Designing a nanobody against a secretion system sorting domain protein

The target was a secretion system C-terminal sorting domain-containing protein from the FCB group.

Target sequence: MSISDDPPFASRYELGQNYPNPFNPITHIRFNIPETGNTKLTVFNIMGEAVANLIEELFQRGSYRELECGKMPTGVYFYRMESGNFTQTRKLLLVK

Starting nanobody, numbered sequentially like the target: QVQLVEYGGGSVQAGGYLRLSCVASGSTDSILSMGWYRQAPGKERELVASIYSGGLTNYADSVKGRFTISRDNAKNTVYLQMNSLKPEDTAVYYCAAKLRFSTEPRYWGQGTQVTVSS

A model of the two together, with the target as the first chain:
Amino acid sequence: MSISDDPPFASRYELGQNYPNPFNPITHIRFNIPETGNTKLTVFNIMGEAVANLIEELFQRGSYRELECGKMPTGVYFYRMESGNFTQTRKLLLVK
Amino acid sequence: QVQLVEYGGGSVQAGGYLRLSCVASGSTDSILSMGWYRQAPGKERELVASIYSGGLTNYADSVKGRFTISRDNAKNTVYLQMNSLKPEDTAVYYCAAKLRFSTEPRYWGQGTQVTVSS
Repeated sequence: MSISDDPPFASRYELGQNYPNPFNPITHIRFNIPETGNTKLTVFNIMGEAVANLIEELFQRGSYRELECGKMPTGVYFYRMESGNFTQTRKLLLVK
Repeated sequence: QVQLVEYGGGSVQAGGYLRLSCVASGSTDSILSMGWYRQAPGKERELVASIYSGGLTNYADSVKGRFTISRDNAKNTVYLQMNSLKPEDTAVYYCAAKLRFSTEPRYWGQGTQVTVSS
């Protein structure tokens, strides 16, 4: 292992699975941004409607964690990260 | 509606430090994030740092390692600790609040001058 002068940073886009899942009412979502870009993290219900906007902003290279406090009813939801050309969607389950 | 009141701007010499604070009042339940932007003469306003309701922090690359954003939820106050200040940090600093489902900050403070002399 030969890593000396490079700063630690994210090497690729990644949207982590929320933990805990199922959650009540707090969960954590991790994600990686390997290059500066506008980043949006949105929660949708099963009808495809946006119900929460967790993150929307210019992000620098890095690894991040956001905490979600669900004020929505018990149910299945989806969260989507968009950054540059990267898009990924994952499922989360809120059980109150 | 949200009101933002800023404190802590001023003049310091290079290498010095300042602490800005921003007190939010009103209907703060809808705030997704709070942050600091700055605008230097002849430059566009830029994000300096932001903090989300879940504690996530985001920094401009030019201030990482020198500035720290934090929040005291009991006081609805967001702080910017600015260390190792440089002349290029000279700007008007604005507190801003972003609401859920907004692409841009909805509420802005009045701005406070930070001047760093060599």

All structures and binding outcomes described here were predicted by computation, and none was measured.

1. Changing serine 102 to aspartate in the nanobody's CDR3 left predicted affinity about the same. Both side chains only grazed target Asn53 and Glu56, so the added charge apparently had little to act on. The starting design remained the current lead.

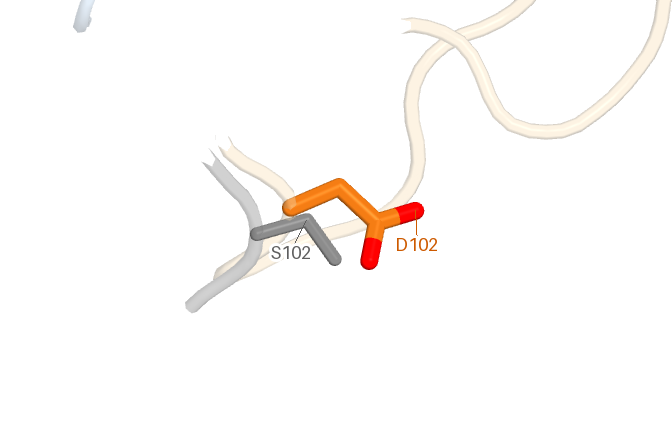
Serine 102 to aspartate, with no target residue near enough to draw; close-ups show old side chains in gray, new ones in orange and target residues in blue. Dashes in these pictures mark polar contacts in a single prediction; the description keeps to bonds found in a majority of the models.

2. Replacing asparagine 58 with valine in CDR2 gave a far poorer predicted binder. The asparagine had hydrogen-bonded to the backbone of target Leu58 and rested against target Phe59. The variant could not be placed reliably, but valine has no polar side-chain group, so losing that bond was a plausible cause.

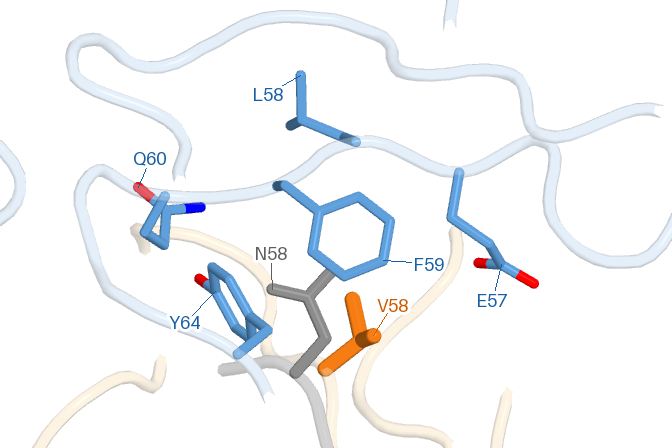
Asparagine 58 to valine, with target Glu57, Leu58, Phe59, Gln60 and Tyr64.

3. With serine 50 changed to histidine, also in CDR2, predicted affinity fell sharply. The serine hydroxyl had bonded to target Glu57, and no dependable binding arrangement emerged without it. Histidine can also donate a hydrogen bond, but its ring probably could not reproduce the geometry of a small hydroxyl.

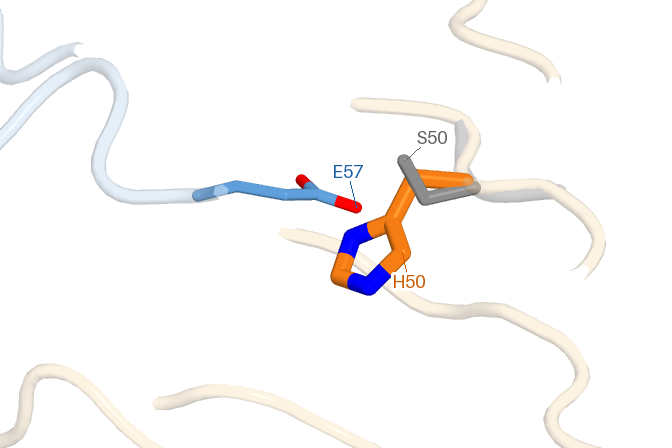
Serine 50 to histidine, overlaid on the earlier pose beside target Glu57.

4. The variant changing tyrosine 52 to isoleucine in CDR2 was predicted to bind much more weakly. Tyrosine had lain against target Leu54, Ile55 and Glu57 while hydrogen-bonding to the glutamate. The new pose was uncertain, but isoleucine offers neither a broad ring nor a hydroxyl, and either loss could have mattered.

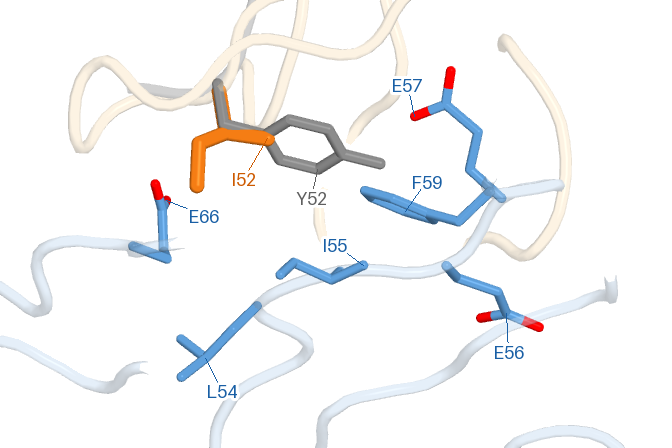
Tyrosine 52 to isoleucine, overlaid on the earlier pose with target Leu54 through Glu57, Phe59 and Glu66.

5. Changing leucine 56 to tyrosine in CDR2 produced a much poorer predicted binder. Leucine had nestled among target Phe31, Phe59, Tyr64, Arg65 and Glu66, with a backbone hydrogen bond to Glu66. The variant had no trustworthy pose. This partly aromatic site may have suited a compact nonpolar group better than a long ring with a polar tip.

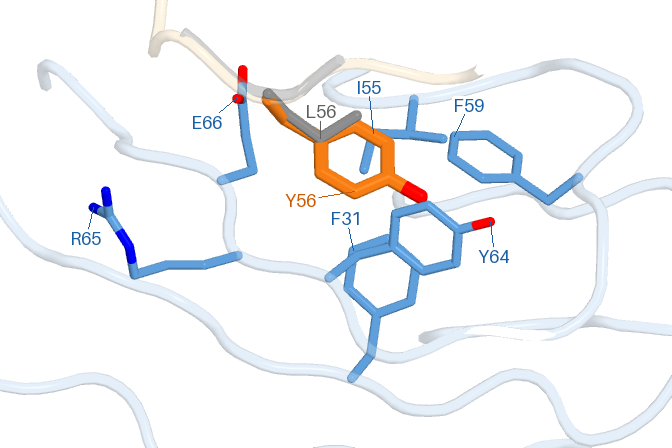
Leucine 56 to tyrosine, overlaid on the earlier pose with target Phe31, Ile55, Phe59 and Tyr64 through Glu66.

6. Predicted affinity rose on changing threonine 103 to proline in CDR3, and this variant became the current lead. Threonine had leaned on target Glu56, whereas proline lightly brushed target Ala50 through Asn53. Nanobody Tyr52 and Leu56 both gained packing on target Leu67, while nanobody Arg100 approached the similarly charged target Lys71. Nanobody Leu32, Tyr52 and Gly54 lost contacts with target Asn53, Leu54 and Glu66, respectively. Since proline itself touched so little, it may have helped by reshaping the loop.

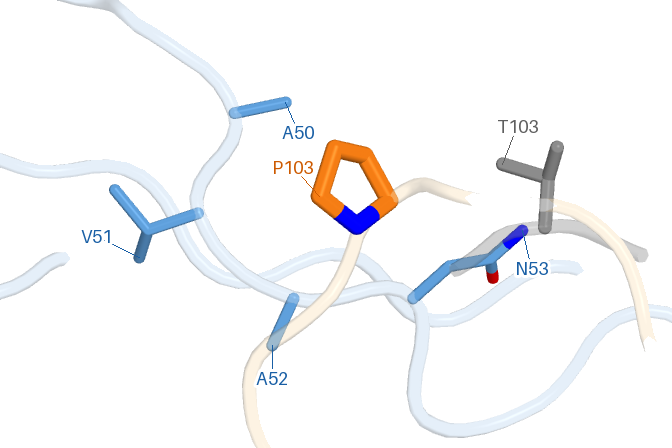
Threonine 103 to proline, with the earlier nanobody overlaid on the new pose beside target Ala50 through Asn53.

7. A variant combining leucine 32 to isoleucine in CDR1 with tyrosine 52 to leucine was predicted to bind far more weakly. Leu32 had touched target Leu54, while Tyr52 had covered target Ile55, Glu57, Phe59 and Leu67 and bonded to Glu57. No reliable pose was found. The replacements were not separated, although the result echoed the earlier loss of this tyrosine.

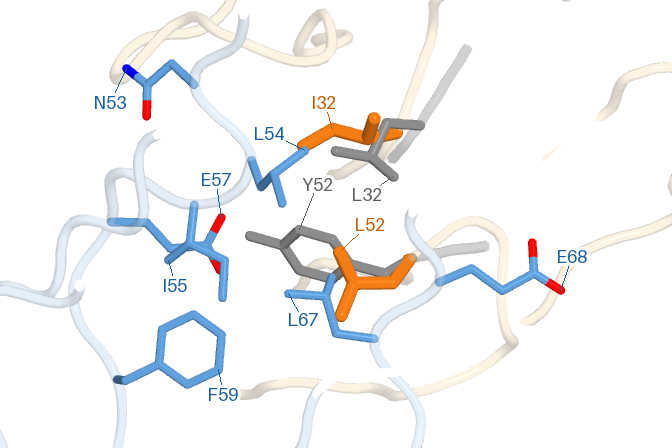
Tyrosine 52 to leucine and leucine 32 to isoleucine, overlaid on the earlier pose with target Asn53 through Ile55, Glu57, Phe59, Leu67 and Glu68.

8. Changing serine 30 to aspartate in CDR1 together with proline 103 to isoleucine gave a better predicted binder, and both were carried into the current lead. Position 30 made no lasting target contact before or after. Isoleucine packed against target Ala50, Val51 and Ala52, which proline had only skimmed. A larger hydrophobic group plausibly suited this nonpolar stretch, but neither replacement could be credited alone.

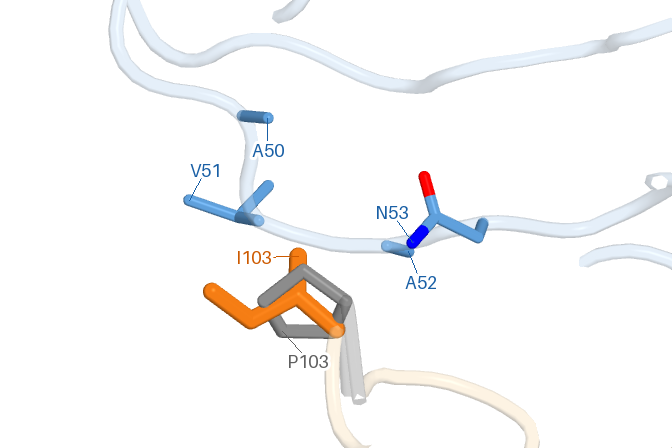
Proline 103 to isoleucine, with target Ala50 through Asn53.

9. Predicted affinity fell steeply with arginine 100 changed to glutamine in CDR3. Arginine had formed a salt bridge with target Glu68, whereas neutral glutamine just reached target Ala52 and Asn53. The nanobody shifted, and its Tyr52, Ser53 and Lys98 lost contacts with target Leu67, Glu68 and Asn53, respectively. Contacts with target Leu54, Glu56 and Glu66 seen in the starting design returned. The charge pair had probably helped hold the more favorable arrangement.

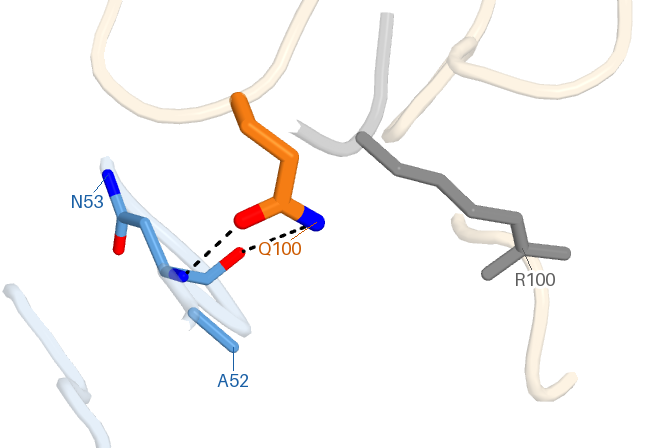
Arginine 100 to glutamine, with the earlier nanobody overlaid on the new pose beside target Ala52 and Asn53.

10. The variant changing tyrosine 59 to phenylalanine in CDR2 was a comparable predicted binder and was not kept. A faint contact with target Gln60 became a hydrogen bond made through the nanobody backbone. The tyrosine hydroxyl therefore seemed dispensable, and the new bond brought no evident gain.

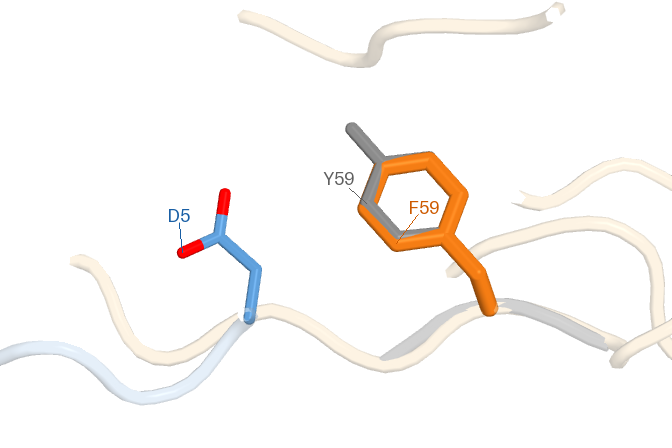
Tyrosine 59 to phenylalanine, with target Asp5.

11. Pairing asparagine 58 to methionine with phenylalanine 101 to methionine in CDR3 gave a far poorer predicted binder. Asn58 had bonded to target Glu57 and the backbone of target Leu58, and touched target Phe59. Phe101 had packed against target Val51, Met72, Pro73 and Tyr77. The variant's placement was unresolved. Losing the amide might have sufficed, as the valine variant suggested, so the cost of losing the ring remained unknown.

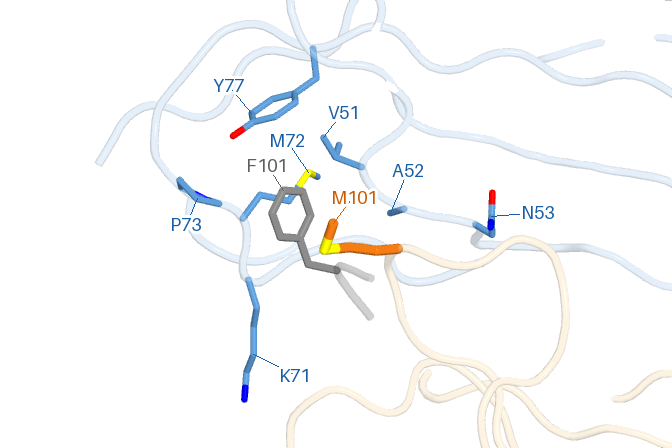
Phenylalanine 101 to methionine, overlaid on the earlier pose with target Val51 through Asn53, Lys71 through Pro73 and Tyr77.

12. Changing phenylalanine 101 to tryptophan left predicted affinity essentially unchanged, and the current lead stood. The larger ring kept contact with target Met72 but traded target Val51, Pro73 and Tyr77 for Val43 and Ala52. This hydrophobic patch seemed to accept either ring. Nanobody Arg100 also lost its salt bridge to target Glu68, so that bridge was apparently not essential in every setting.

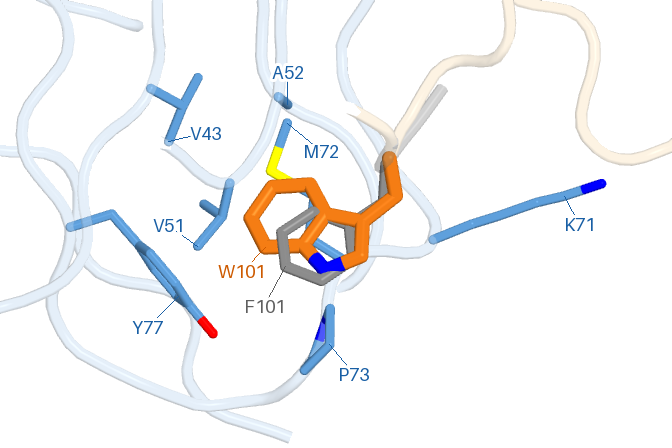
Phenylalanine 101 to tryptophan, with target Val43, Val51, Ala52, Lys71 through Pro73 and Tyr77.

13. With tyrosine 59 changed to methionine, the nanobody was predicted to bind more tightly and became the current lead. Methionine, like tyrosine, scarcely met target Gln60, so its own contacts did not explain the gain. Elsewhere, nanobody Asn58 gained a hydrogen bond to the Gln60 backbone, and the backbone of nanobody Asp29 bonded to target Lys71. A flexible side chain may have permitted an adjustment that the tyrosine and phenylalanine rings did not.

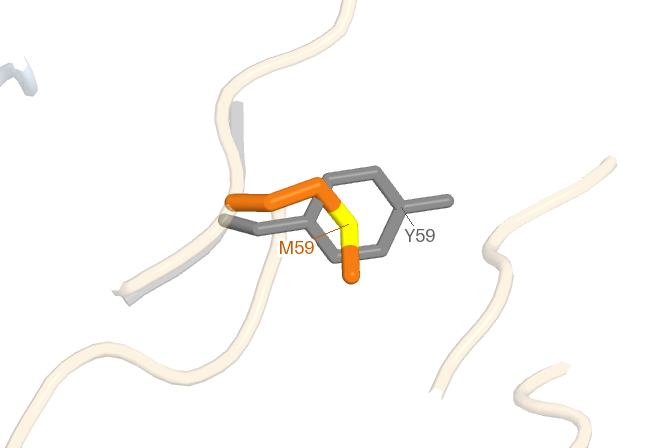
Tyrosine 59 to methionine, with no target residue near enough to draw.

14. Replacing serine 50 with proline lowered predicted affinity greatly. Proline could not supply serine's hydrogen bond to target Glu57, and it may also have strained the backbone. The pose was too uncertain to read, but together with the histidine variant the result suggested a need for a small hydrogen-bond donor.

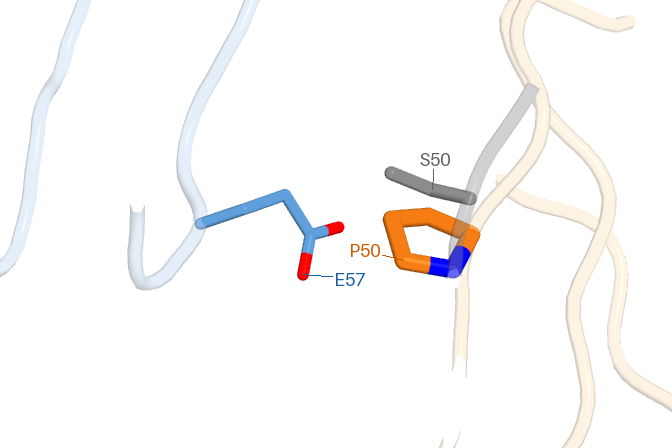
Serine 50 to proline, with target Glu57.

15. The combination of leucine 56 to glutamine and arginine 106 to isoleucine in CDR3 was predicted to bind much more weakly. Glutamine kept leucine's contact with target Tyr64 and bonded to the backbone of target Arg65 and Glu66, but gave up packing on target Phe31, Phe59, Glu66 and Leu67. Arginine had formed a salt bridge with target Glu57 and a hydrogen bond to the backbone of target Glu56, while isoleucine made no persistent contact. Either loss, or both, could have been responsible.

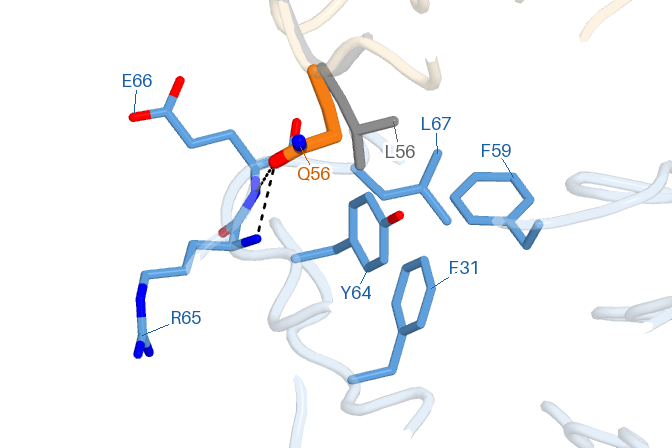
Leucine 56 to glutamine, with target Phe31, Phe59 and Tyr64 through Leu67.

16. Changing tyrosine 52 to methionine gave a far poorer predicted binder, with no dependable pose. Like isoleucine and leucine, methionine could not bond to target Glu57 as tyrosine had, and it lacked a ring to spread over target Ile55, Phe59 and Leu67. Hydrophobicity alone appeared insufficient here.

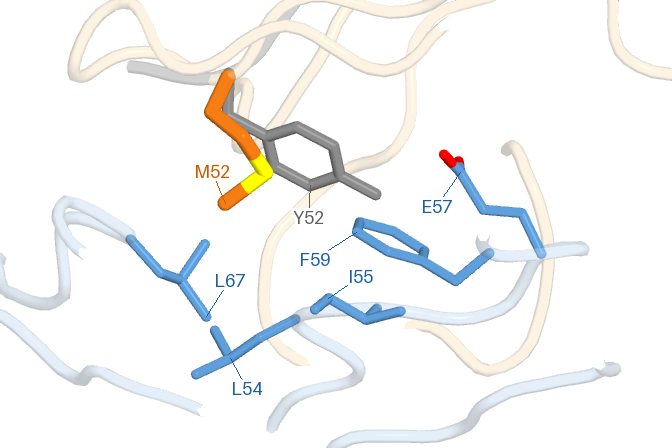
Tyrosine 52 to methionine, overlaid on the earlier pose with target Leu54, Ile55, Glu57, Phe59 and Leu67.

The best design overall was variant 13, which differed from the start by serine 30 to aspartate, tyrosine 59 to methionine and threonine 103 to isoleucine. It was predicted to bind far more tightly than the starting nanobody, and its interface was modelled with confidence.

Final sequence: QVQLVEYGGGSVQAGGYLRLSCVASGSTDDILSMGWYRQAPGKERELVASIYSGGLTNMADSVKGRFTISRDNAKNTVYLQMNSLKPEDTAVYYCAAKLRFSIEPRYWGQGTQVTVSS

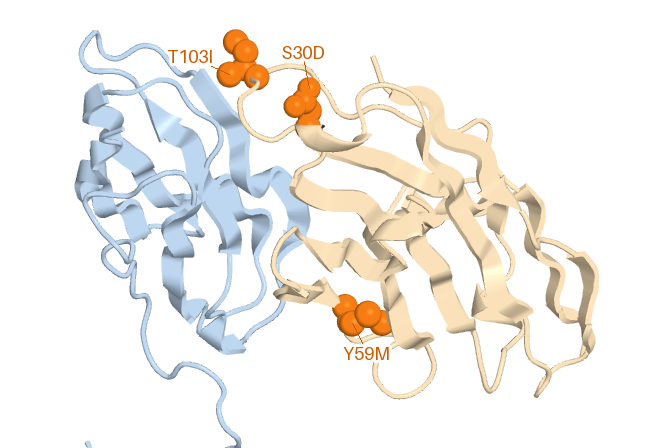
The final complex, with the target in pale blue, the nanobody in pale orange and side chains that differ from the start as orange spheres.

The predictions favored a binder that surrounded target Glu57 with polar partners: a small hydroxyl at nanobody position 50, a tyrosine at 52 and an amide at 58 that also reached the target backbone. Positive side chains complemented the acidic surface, with nanobody Arg100 facing target Glu68, Lys98 facing Glu56 and Arg106 facing Glu57. Of these, only Arg100 was replaced on its own.

They also favored nonpolar packing on either side of this polar center. Nanobody Leu56 fitted against target Phe31, Phe59, Tyr64 and Leu67. In CDR3, an aromatic ring at 101 met the patch around target Met72, and Ile103 lay along target Ala50 through Ala52, while the backbone of nanobody Ser102 paired with that of target Val51 and Asn53. Methionine was preferred at nanobody position 59, probably for indirect reasons. The changes to avoid, according to these predictions, were histidine or proline at 50, aliphatic side chains at 52 or 58, tyrosine and possibly glutamine at 56, and loss of the arginine at 100.